Client: The target is nucleoside 2-deoxyribosyltransferase from an unclassified Roseivirga.

Target sequence: MTLYLYLQVKPLEKVKFGSYLVEALQNLSLELNAIDLDSHSESFVVTKATEAISKAEKLILHLDVIDNEPVGSIGIIFETIRRNRQPLLCIREGVHHNIDKMLKLSGTAPHEVDSKASAIELISDFLTTQS

Starting nanobody, numbered sequentially along the chain: QVQLVETGGGLVQAGGSLRLSCVASGGTSSIFLMGWFRQAPGKERDFVAGIIINNGYTYYQDSVKGRFTISRDNAKNTVYLQMNSLKPEDTAVYYCKATLLPSSSRPTQNKVWGRGTLVTVSS

Predicted complex (target, then binder):
């Protein structure tokens, strides 16, 4: 089972309702669960997400971030991923210096994406790779 | 082993049209999606268009949306790229790619590339 995490680190008024990739991912006809979180998510919701991360075989981390924004309770997601060391695809829109530091500590190299289509291609390649 | 052969490239005037074909052979039942990429001189290979083979879902790079159409003929194991309203910046070698479902008989091969076909759009 692959878990797709859409994480937004943004001012509340800029947080999008859901990921623009979900429709495309449903059309891939592969087993995939999706979770959306943002820097304003309550700690209980984030804790439930860490339980799902620990049970997943593979992770897709889709970051949609604005620099200098507080990470909030979702910061624990990055430590959970670092500890579990599952196969991980990290794709990123935007830049965030504290998140980049956390990714570097976990040995994670994010792929910068500038389009829905390039994200679909990276995700499709990852989902079809045996690990 | 899956193999891909592109045809249909050539020289065309700006505003013209071309249709590329990509024929797949060898173990084609494992093909999950097919797509087109292009590489202009001195640039990295860029995504153009893709199609999921089983359900026909299509997706495009923004710069080609409305001008290019990807389609499939599953009986012929062929994917097409119809390119209309061509511009000089569309000049590139166009590559076909197939993404394969995992298989115990081919555990390390999840993608296959064709050799490419050159498209030149003159002004």
């Amino acid at each position: 089972m692959t878990l797709y995490l859409y994480l937004q680190v943004k001012p509340l008024e800029k947080v999008k309702f859901g990921s623009y990739l979900v429709e495309a991912l449903q059309n891939l006809s592969l087993e995939l669960n999706a979770i959306d979180l943002d820097s304003h998510s309550e700690s209980f919701v984030v804790t439930k997400a860490t339980e799902a991360i620990s049970k997943a075989e593979k992770l897709i981390l889709h970051l949609d971030v604005i620099d200098n924004e507080p990470v909030g309770s979702i910061g624990i997601i990055f430590e959970t991923i670092r500890r579990n060391r599952q196969p991980l695809l990290c794709i990123r829109e935007g830049v965030h210096h504290n998140i980049d530091k956390m990714l570097k500590l976990s040995g994670t190299a994010p792929h910068e994406v500038d389009s829905k289509a390039s994200a679909i291609e990276l995700i499709s390649d990852f989902l079809t790779t045996q690990s | 082993q899956v193999q891909l052969v592109e045809t249909g490239g050539g020289l065309v005037q700006a505003g013209g049209s071309l249709r590329l074909s990509c024929v797949a052979s060898g173990g084609t039942s494992s093909i999950f999606l097919m797509g087109w990429f292009r590489q202009a001189p001195g640039k990295e290979r860029d995504f153009v268009a893709g199609i999921i083979i089983n359900n026909g879902y299509t997706y495009y790079q923004d710069s080609v949306k409305g001008r290019f159409t990807i389609s499939r003929d599953n009986a012929k194991n062929t994917v097409y790229l119809q390119m209309n309203s061509l511009k000089p910046e569309d000049t590139a070698v166009y590559y076909c790619k197939a993404t394969l479902l995992p298989s115990s008989s081919r555990p390390t091969q999840n993608k296959v590339w064709g050799r490419g076909t050159l498209v030149t759009v003159s002004s």

Consultant: Every structure and outcome here is a computer prediction, with no laboratory measurement behind it.

Client: What does K111I do in the binder's CDR3?

Consultant: It is expected to hurt. K111 forms a salt bridge with D125 on the target's C-terminal helix. Isoleucine has no charge to pair with that aspartate, which may be why this design has no reliable placement on the target. The starting design remains the running best.

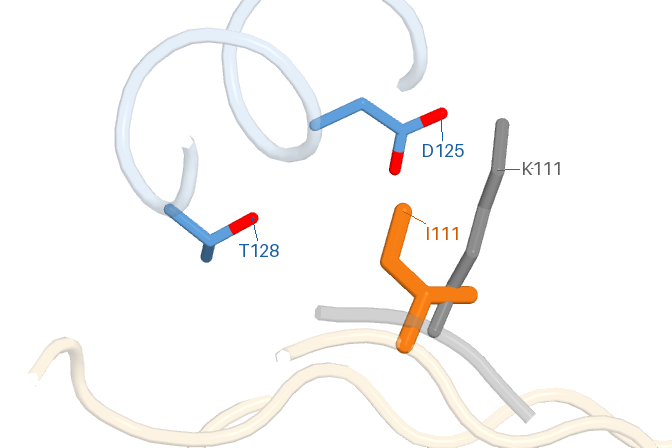
K111I beside target D125 and T128, with the old side chain gray, the new one orange and target residues blue, as in all close-ups. Throughout, dashed lines are the polar contacts of just the one model drawn; a bond that most other predictions lack is treated as absent in the text.

Client: What about S105D, in the same loop?

Consultant: Predicted binding is about the same. Neither serine nor aspartate keeps a steady contact with the target, so the added charge seems to have no partner. The mutation is not kept.

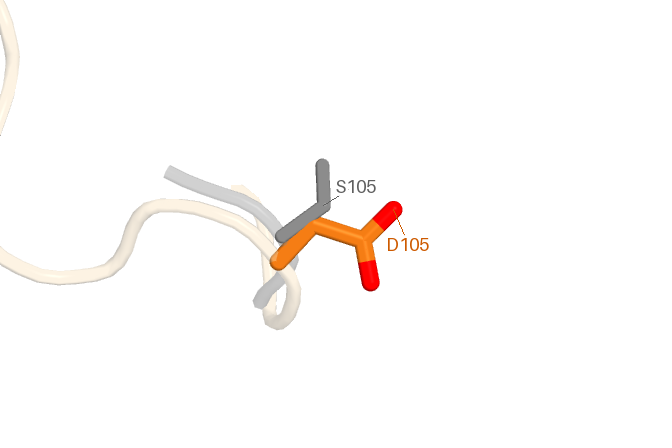
S105D, with no target residue near enough to draw.

Client: And Y59S in CDR2?

Consultant: That design is predicted to bind worse. Y59 lies against target A117, I120 and E121 and hydrogen bonds to E121. Serine keeps a hydroxyl but probably lacks the reach and surface to do either job, and the binder's position becomes uncertain. Tyrosine stays.

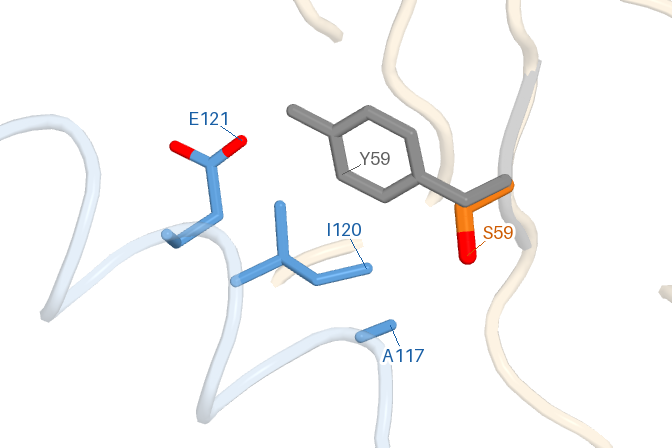
Y59S laid onto the earlier design's pose, with target A117, I120 and E121.

Client: How does P102V in CDR3 fare?

Consultant: Predicted binding is weaker, so it is dropped. P102 rests on target T128 and Q130, where the helix gives way to the tail. With valine, no dependable pose emerges. The two residues are similar in size, so the proline ring may matter for shaping the loop.

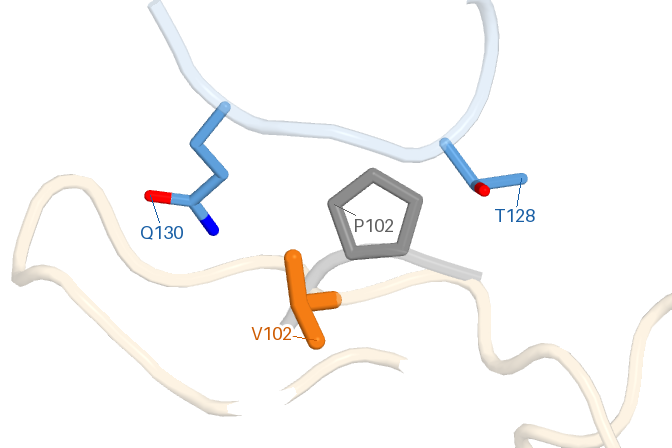
P102V near target T128 and Q130.

Client: What happens with N110H, also in CDR3?

Consultant: It is expected to hurt. N110 hydrogen bonds to the backbone of target D125 and to T128 and T129, while also resting against T128. The bulkier histidine ring probably cannot reproduce that geometry, though the complex is too uncertain to show its contacts. Asparagine is retained.

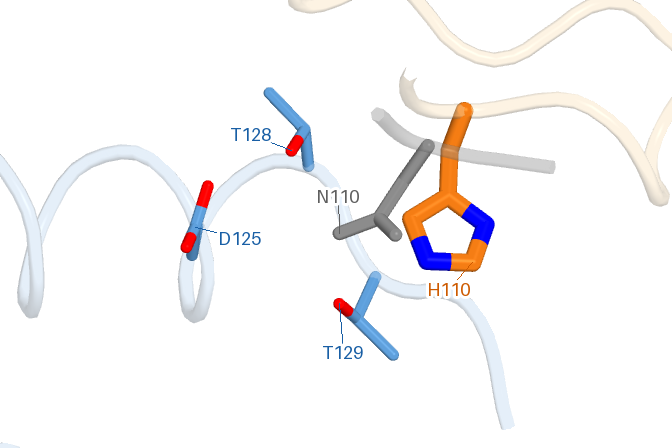
N110H with target D125, T128 and T129.

Client: And I52V in CDR2?

Consultant: This design is predicted to bind better and becomes the running best. Isoleucine touches target N27 and L28, whereas valine, one carbon smaller, touches only L28. The contacts alone do not explain the gain, although a smaller side chain might sit more comfortably against this helix.

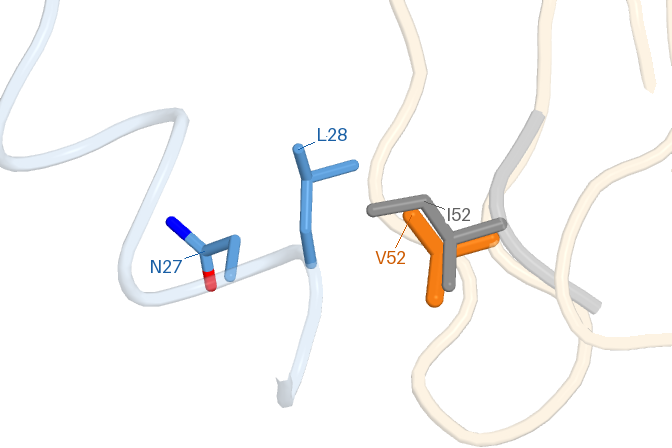
I52V beside target N27 and L28.

Client: What does L33S/Y57L/P102L do, with a mutation in each CDR?

Consultant: Predicted binding is much weaker, and none of them is kept. In the running best, L33 grazes target L28 and S124, Y57 lies on target A24 and N27, and P102 meets target T128 and Q130. The new design has no convincing placement. Losing the aromatic ring or the proline could be costly, but the effects cannot be separated.

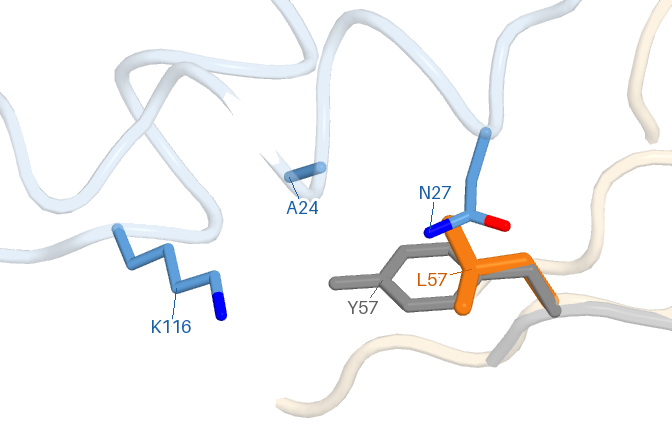
Y57L laid onto the earlier design's pose, with target A24, N27 and K116.

Client: What about F32W in CDR1?

Consultant: It is expected to help, and joins I52V in the running best. Phenylalanine sits against target L28, L30 and T128. Tryptophan keeps those contacts, reaches target S124 and hydrogen bonds to the backbone of L28. Its larger ring and indole NH plausibly outweigh a loss elsewhere, the hydrogen bond from binder N110 to the backbone of target D125.

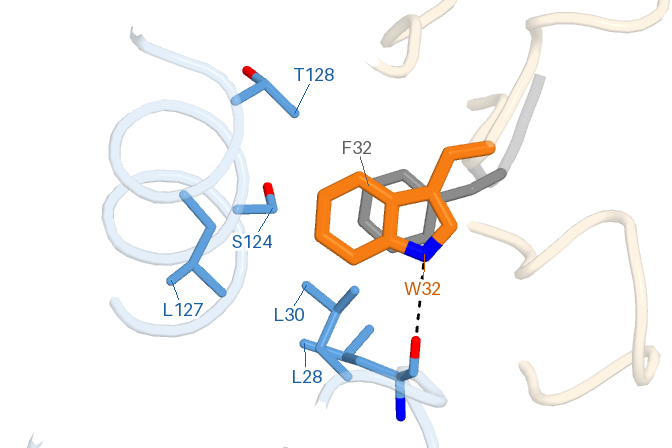
F32W among target L28, L30, S124, L127 and T128.

Client: How does Y57T/P102T/T108W fare?

Consultant: It is predicted to bind far worse and is set aside. The threonines replace Y57, which covers target A24 and N27, and P102, which touches target T128. Binder T108 has no steady contact to lose, and without a trustworthy pose the role of its replacement is unknown. Any of these mutations could contribute.

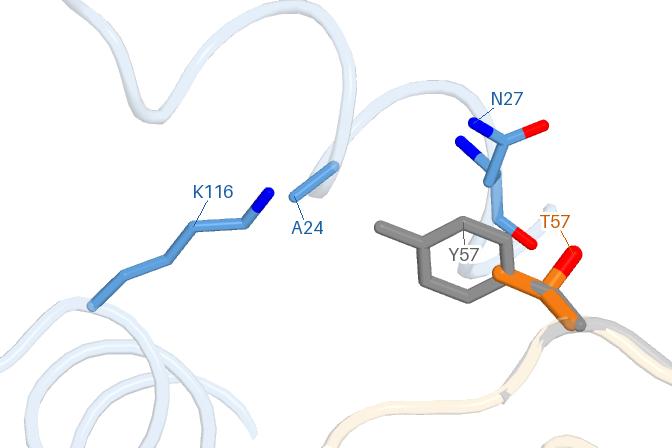
Y57T laid onto the earlier design's pose, with target A24, N27 and K116.

Client: And Y57H by itself?

Consultant: Predicted binding is much weaker, so Y57 stays. Here the loss belongs to this position alone. Histidine is aromatic, but smaller and more polar than tyrosine, and the binder no longer settles into a clear position. That suggests the helical surface at target A24 and N27 needs more than just any ring.

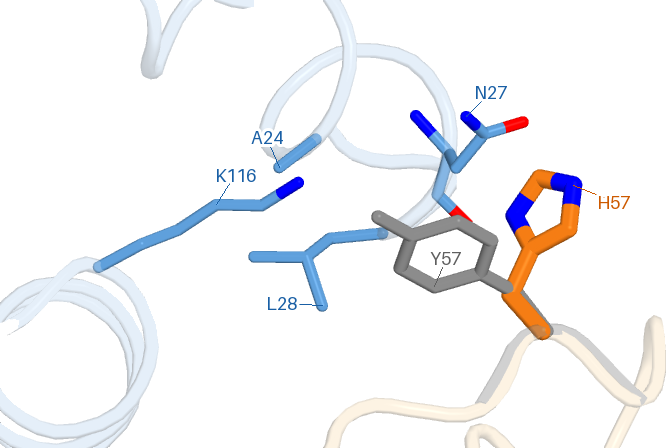
Y57H laid onto the earlier design's pose, with target A24, N27, L28 and K116.

Client: What does K111G do?

Consultant: It is expected to hurt and is not kept. Glycine gives up the salt bridge to target D125 and makes no steady contact of its own. Target E121 also loses its packing with binder F37 and its salt bridge with binder K97. Since isoleucine also weakens predicted binding, the missing positive charge is a likely common cause.

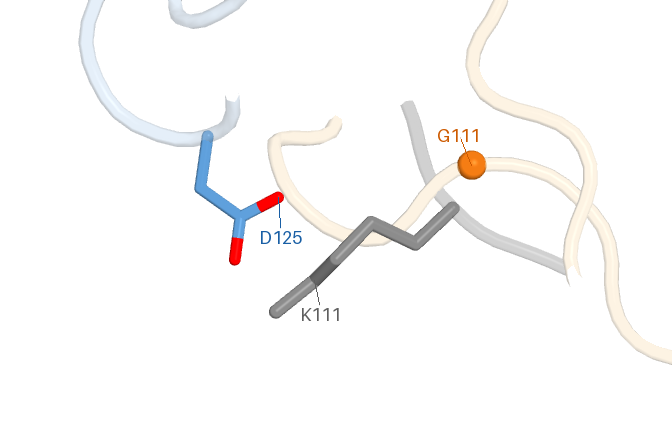
K111G beside target D125.

Client: What about M34N/V52R/T99I?

Consultant: That design is predicted to bind worse, leaving the running best unchanged. Beforehand, V52 touches target L28, T99 touches target T128, and M34 has no steady partner. Afterwards the binder sits differently: R52 forms a salt bridge with target D38, N34 brushes target F17, and I99 has no lasting contact. A new salt bridge need not be a gain when the whole pose changes with it.

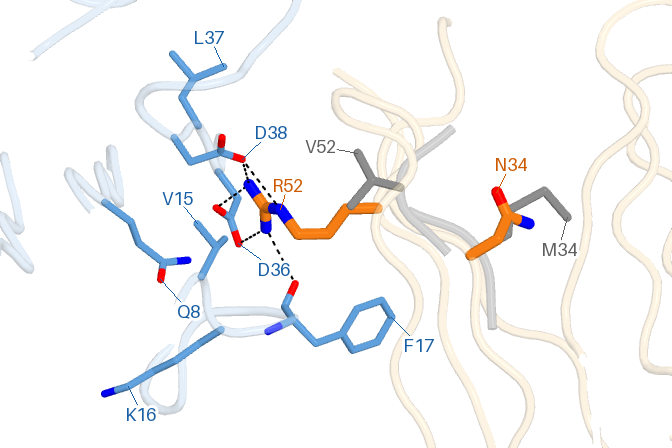
V52R and M34N, with the old binder laid onto the new pose, near target residues including F17 and D38.

Client: And L33R/N54V/Y57H?

Consultant: Predicted binding is far weaker, and the set is dropped. L33 only skims target L28 and S124, N54 has no steady contact, and Y57 lies on target A24 and N27. Their replacements cannot be placed reliably. Y57H alone causes a large predicted loss, so this says little about the other two mutations.

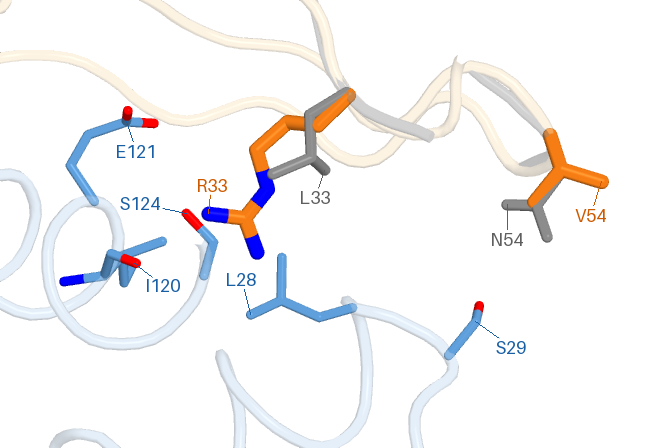
L33R and N54V laid onto the earlier design's pose, with target L28, S29, I120, E121 and S124.

Client: How does N54R in CDR2 fare?

Consultant: It leaves predicted binding essentially unchanged. Like asparagine, arginine finds no stable partner on the target, so its length and charge apparently go unused. It is not carried forward.

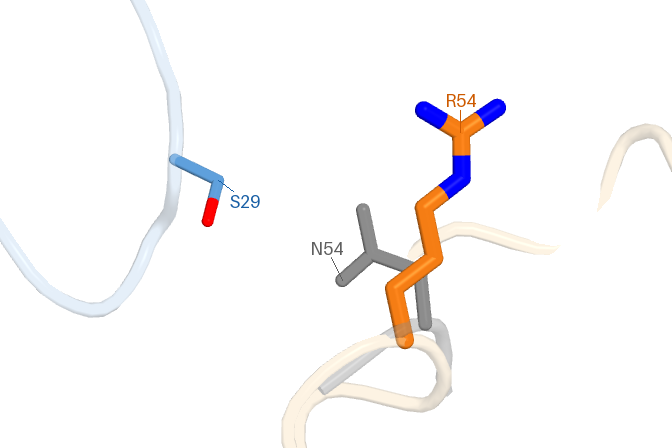
N54R near target S29.

Client: What happens with W32F/L33K/P107T?

Consultant: This design is predicted to bind far better and becomes the running best. Where L33 only grazes the target, K33 forms salt bridges with target E121 and D125, hydrogen bonds to the E121 backbone and to S124, and lies against S124. Those two acids are a helical turn apart, well spaced to share a lysine.

F32 still covers target L28, L30 and T128 but gives up tryptophan's hydrogen bond and S124 contact. Binder position 107 has no steady contact before or after. Elsewhere, binder Q61 gains hydrogen bonds to target S115 and S118, and binder T99 gains one to target D125, while binder K111 loses its salt bridge. L33K looks like the main contributor, but no design tests it alone.

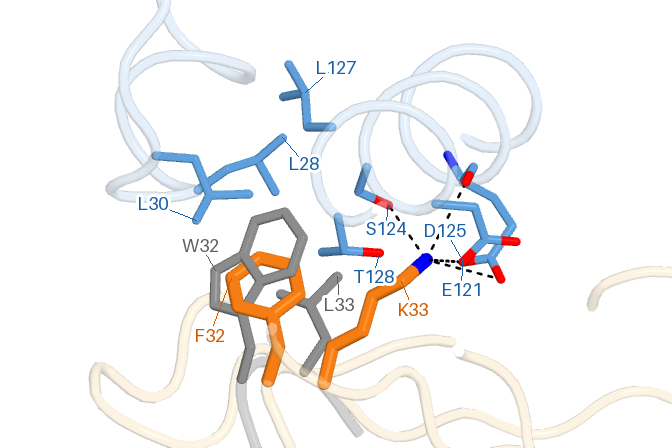
W32F and L33K with target residues including L28, L30, E121, S124, D125 and T128.

Client: And Y57R?

Consultant: It is expected to hurt badly and is not kept. Tyrosine's contacts with target A24 and N27 give way to a different pose, in which R57 touches target L12. As with histidine, the result suggests that tyrosine's broad ring helps hold the binder at its site.

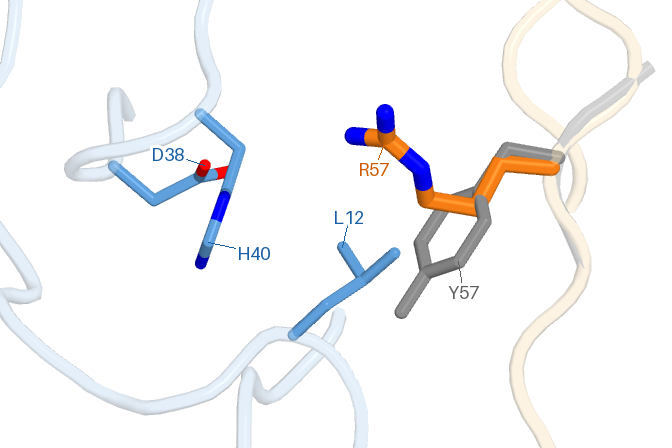
Y57R, with the old binder laid onto the new pose, near target L12, D38 and H40.

Client: Which design comes out best overall?

Consultant: The one carrying L33K/I52V/P107T, with position 32 back at its original phenylalanine. Its predicted binding is far stronger than the starting design's, and confidence in the modelled interface is moderate.

Its sequence is: QVQLVETGGGLVQAGGSLRLSCVASGGTSSIFKMGWFRQAPGKERDFVAGIVINNGYTYYQDSVKGRFTISRDNAKNTVYLQMNSLKPEDTAVYYCKATLLPSSSRTTQNKVWGRGTLVTVSS

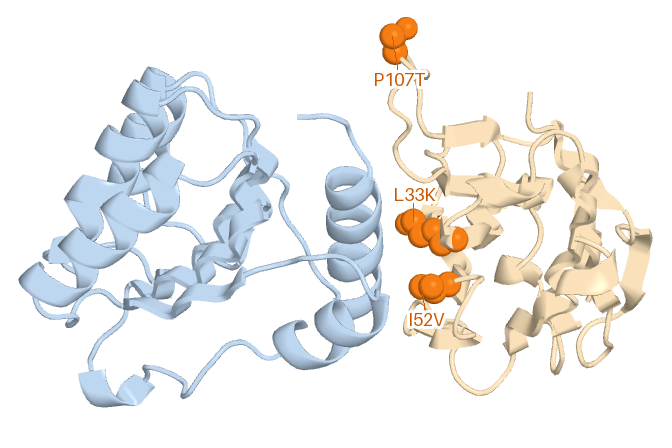
The whole final complex, with the target pale blue, the binder pale orange and the side chains of L33K/I52V/P107T as orange spheres.

Client: What does this target want from a binder?

Consultant: The predictions favor positive charge facing target E121 and D125, supplied by binder K33 and K97. In designs without K33, K111 also pairs with D125, and replacing it is expected to hurt.

Around those charges they favor aromatic side chains. Binder Y57 covers target A24 and N27, and every design replacing it is predicted to bind far worse. Binder Y59 lies on target I120 and E121, with the framework's F37 and F47 also meeting E121. Binder position 32 covers target L28, L30 and T128. Tryptophan is expected to help there beside L33, but is untested beside K33.

Valine is preferred to isoleucine at binder position 52, while P102 and the hydrogen-bonding N110 suit the helix end around target T128. Binder N55, Q61 and T99 add hydrogen bonds, though none is tested alone. The predictions argue against shrinking the two tyrosines or replacing P102 or N110, and show no gain from the charges tried at binder positions 54 and 105, where the target offers no steady partner.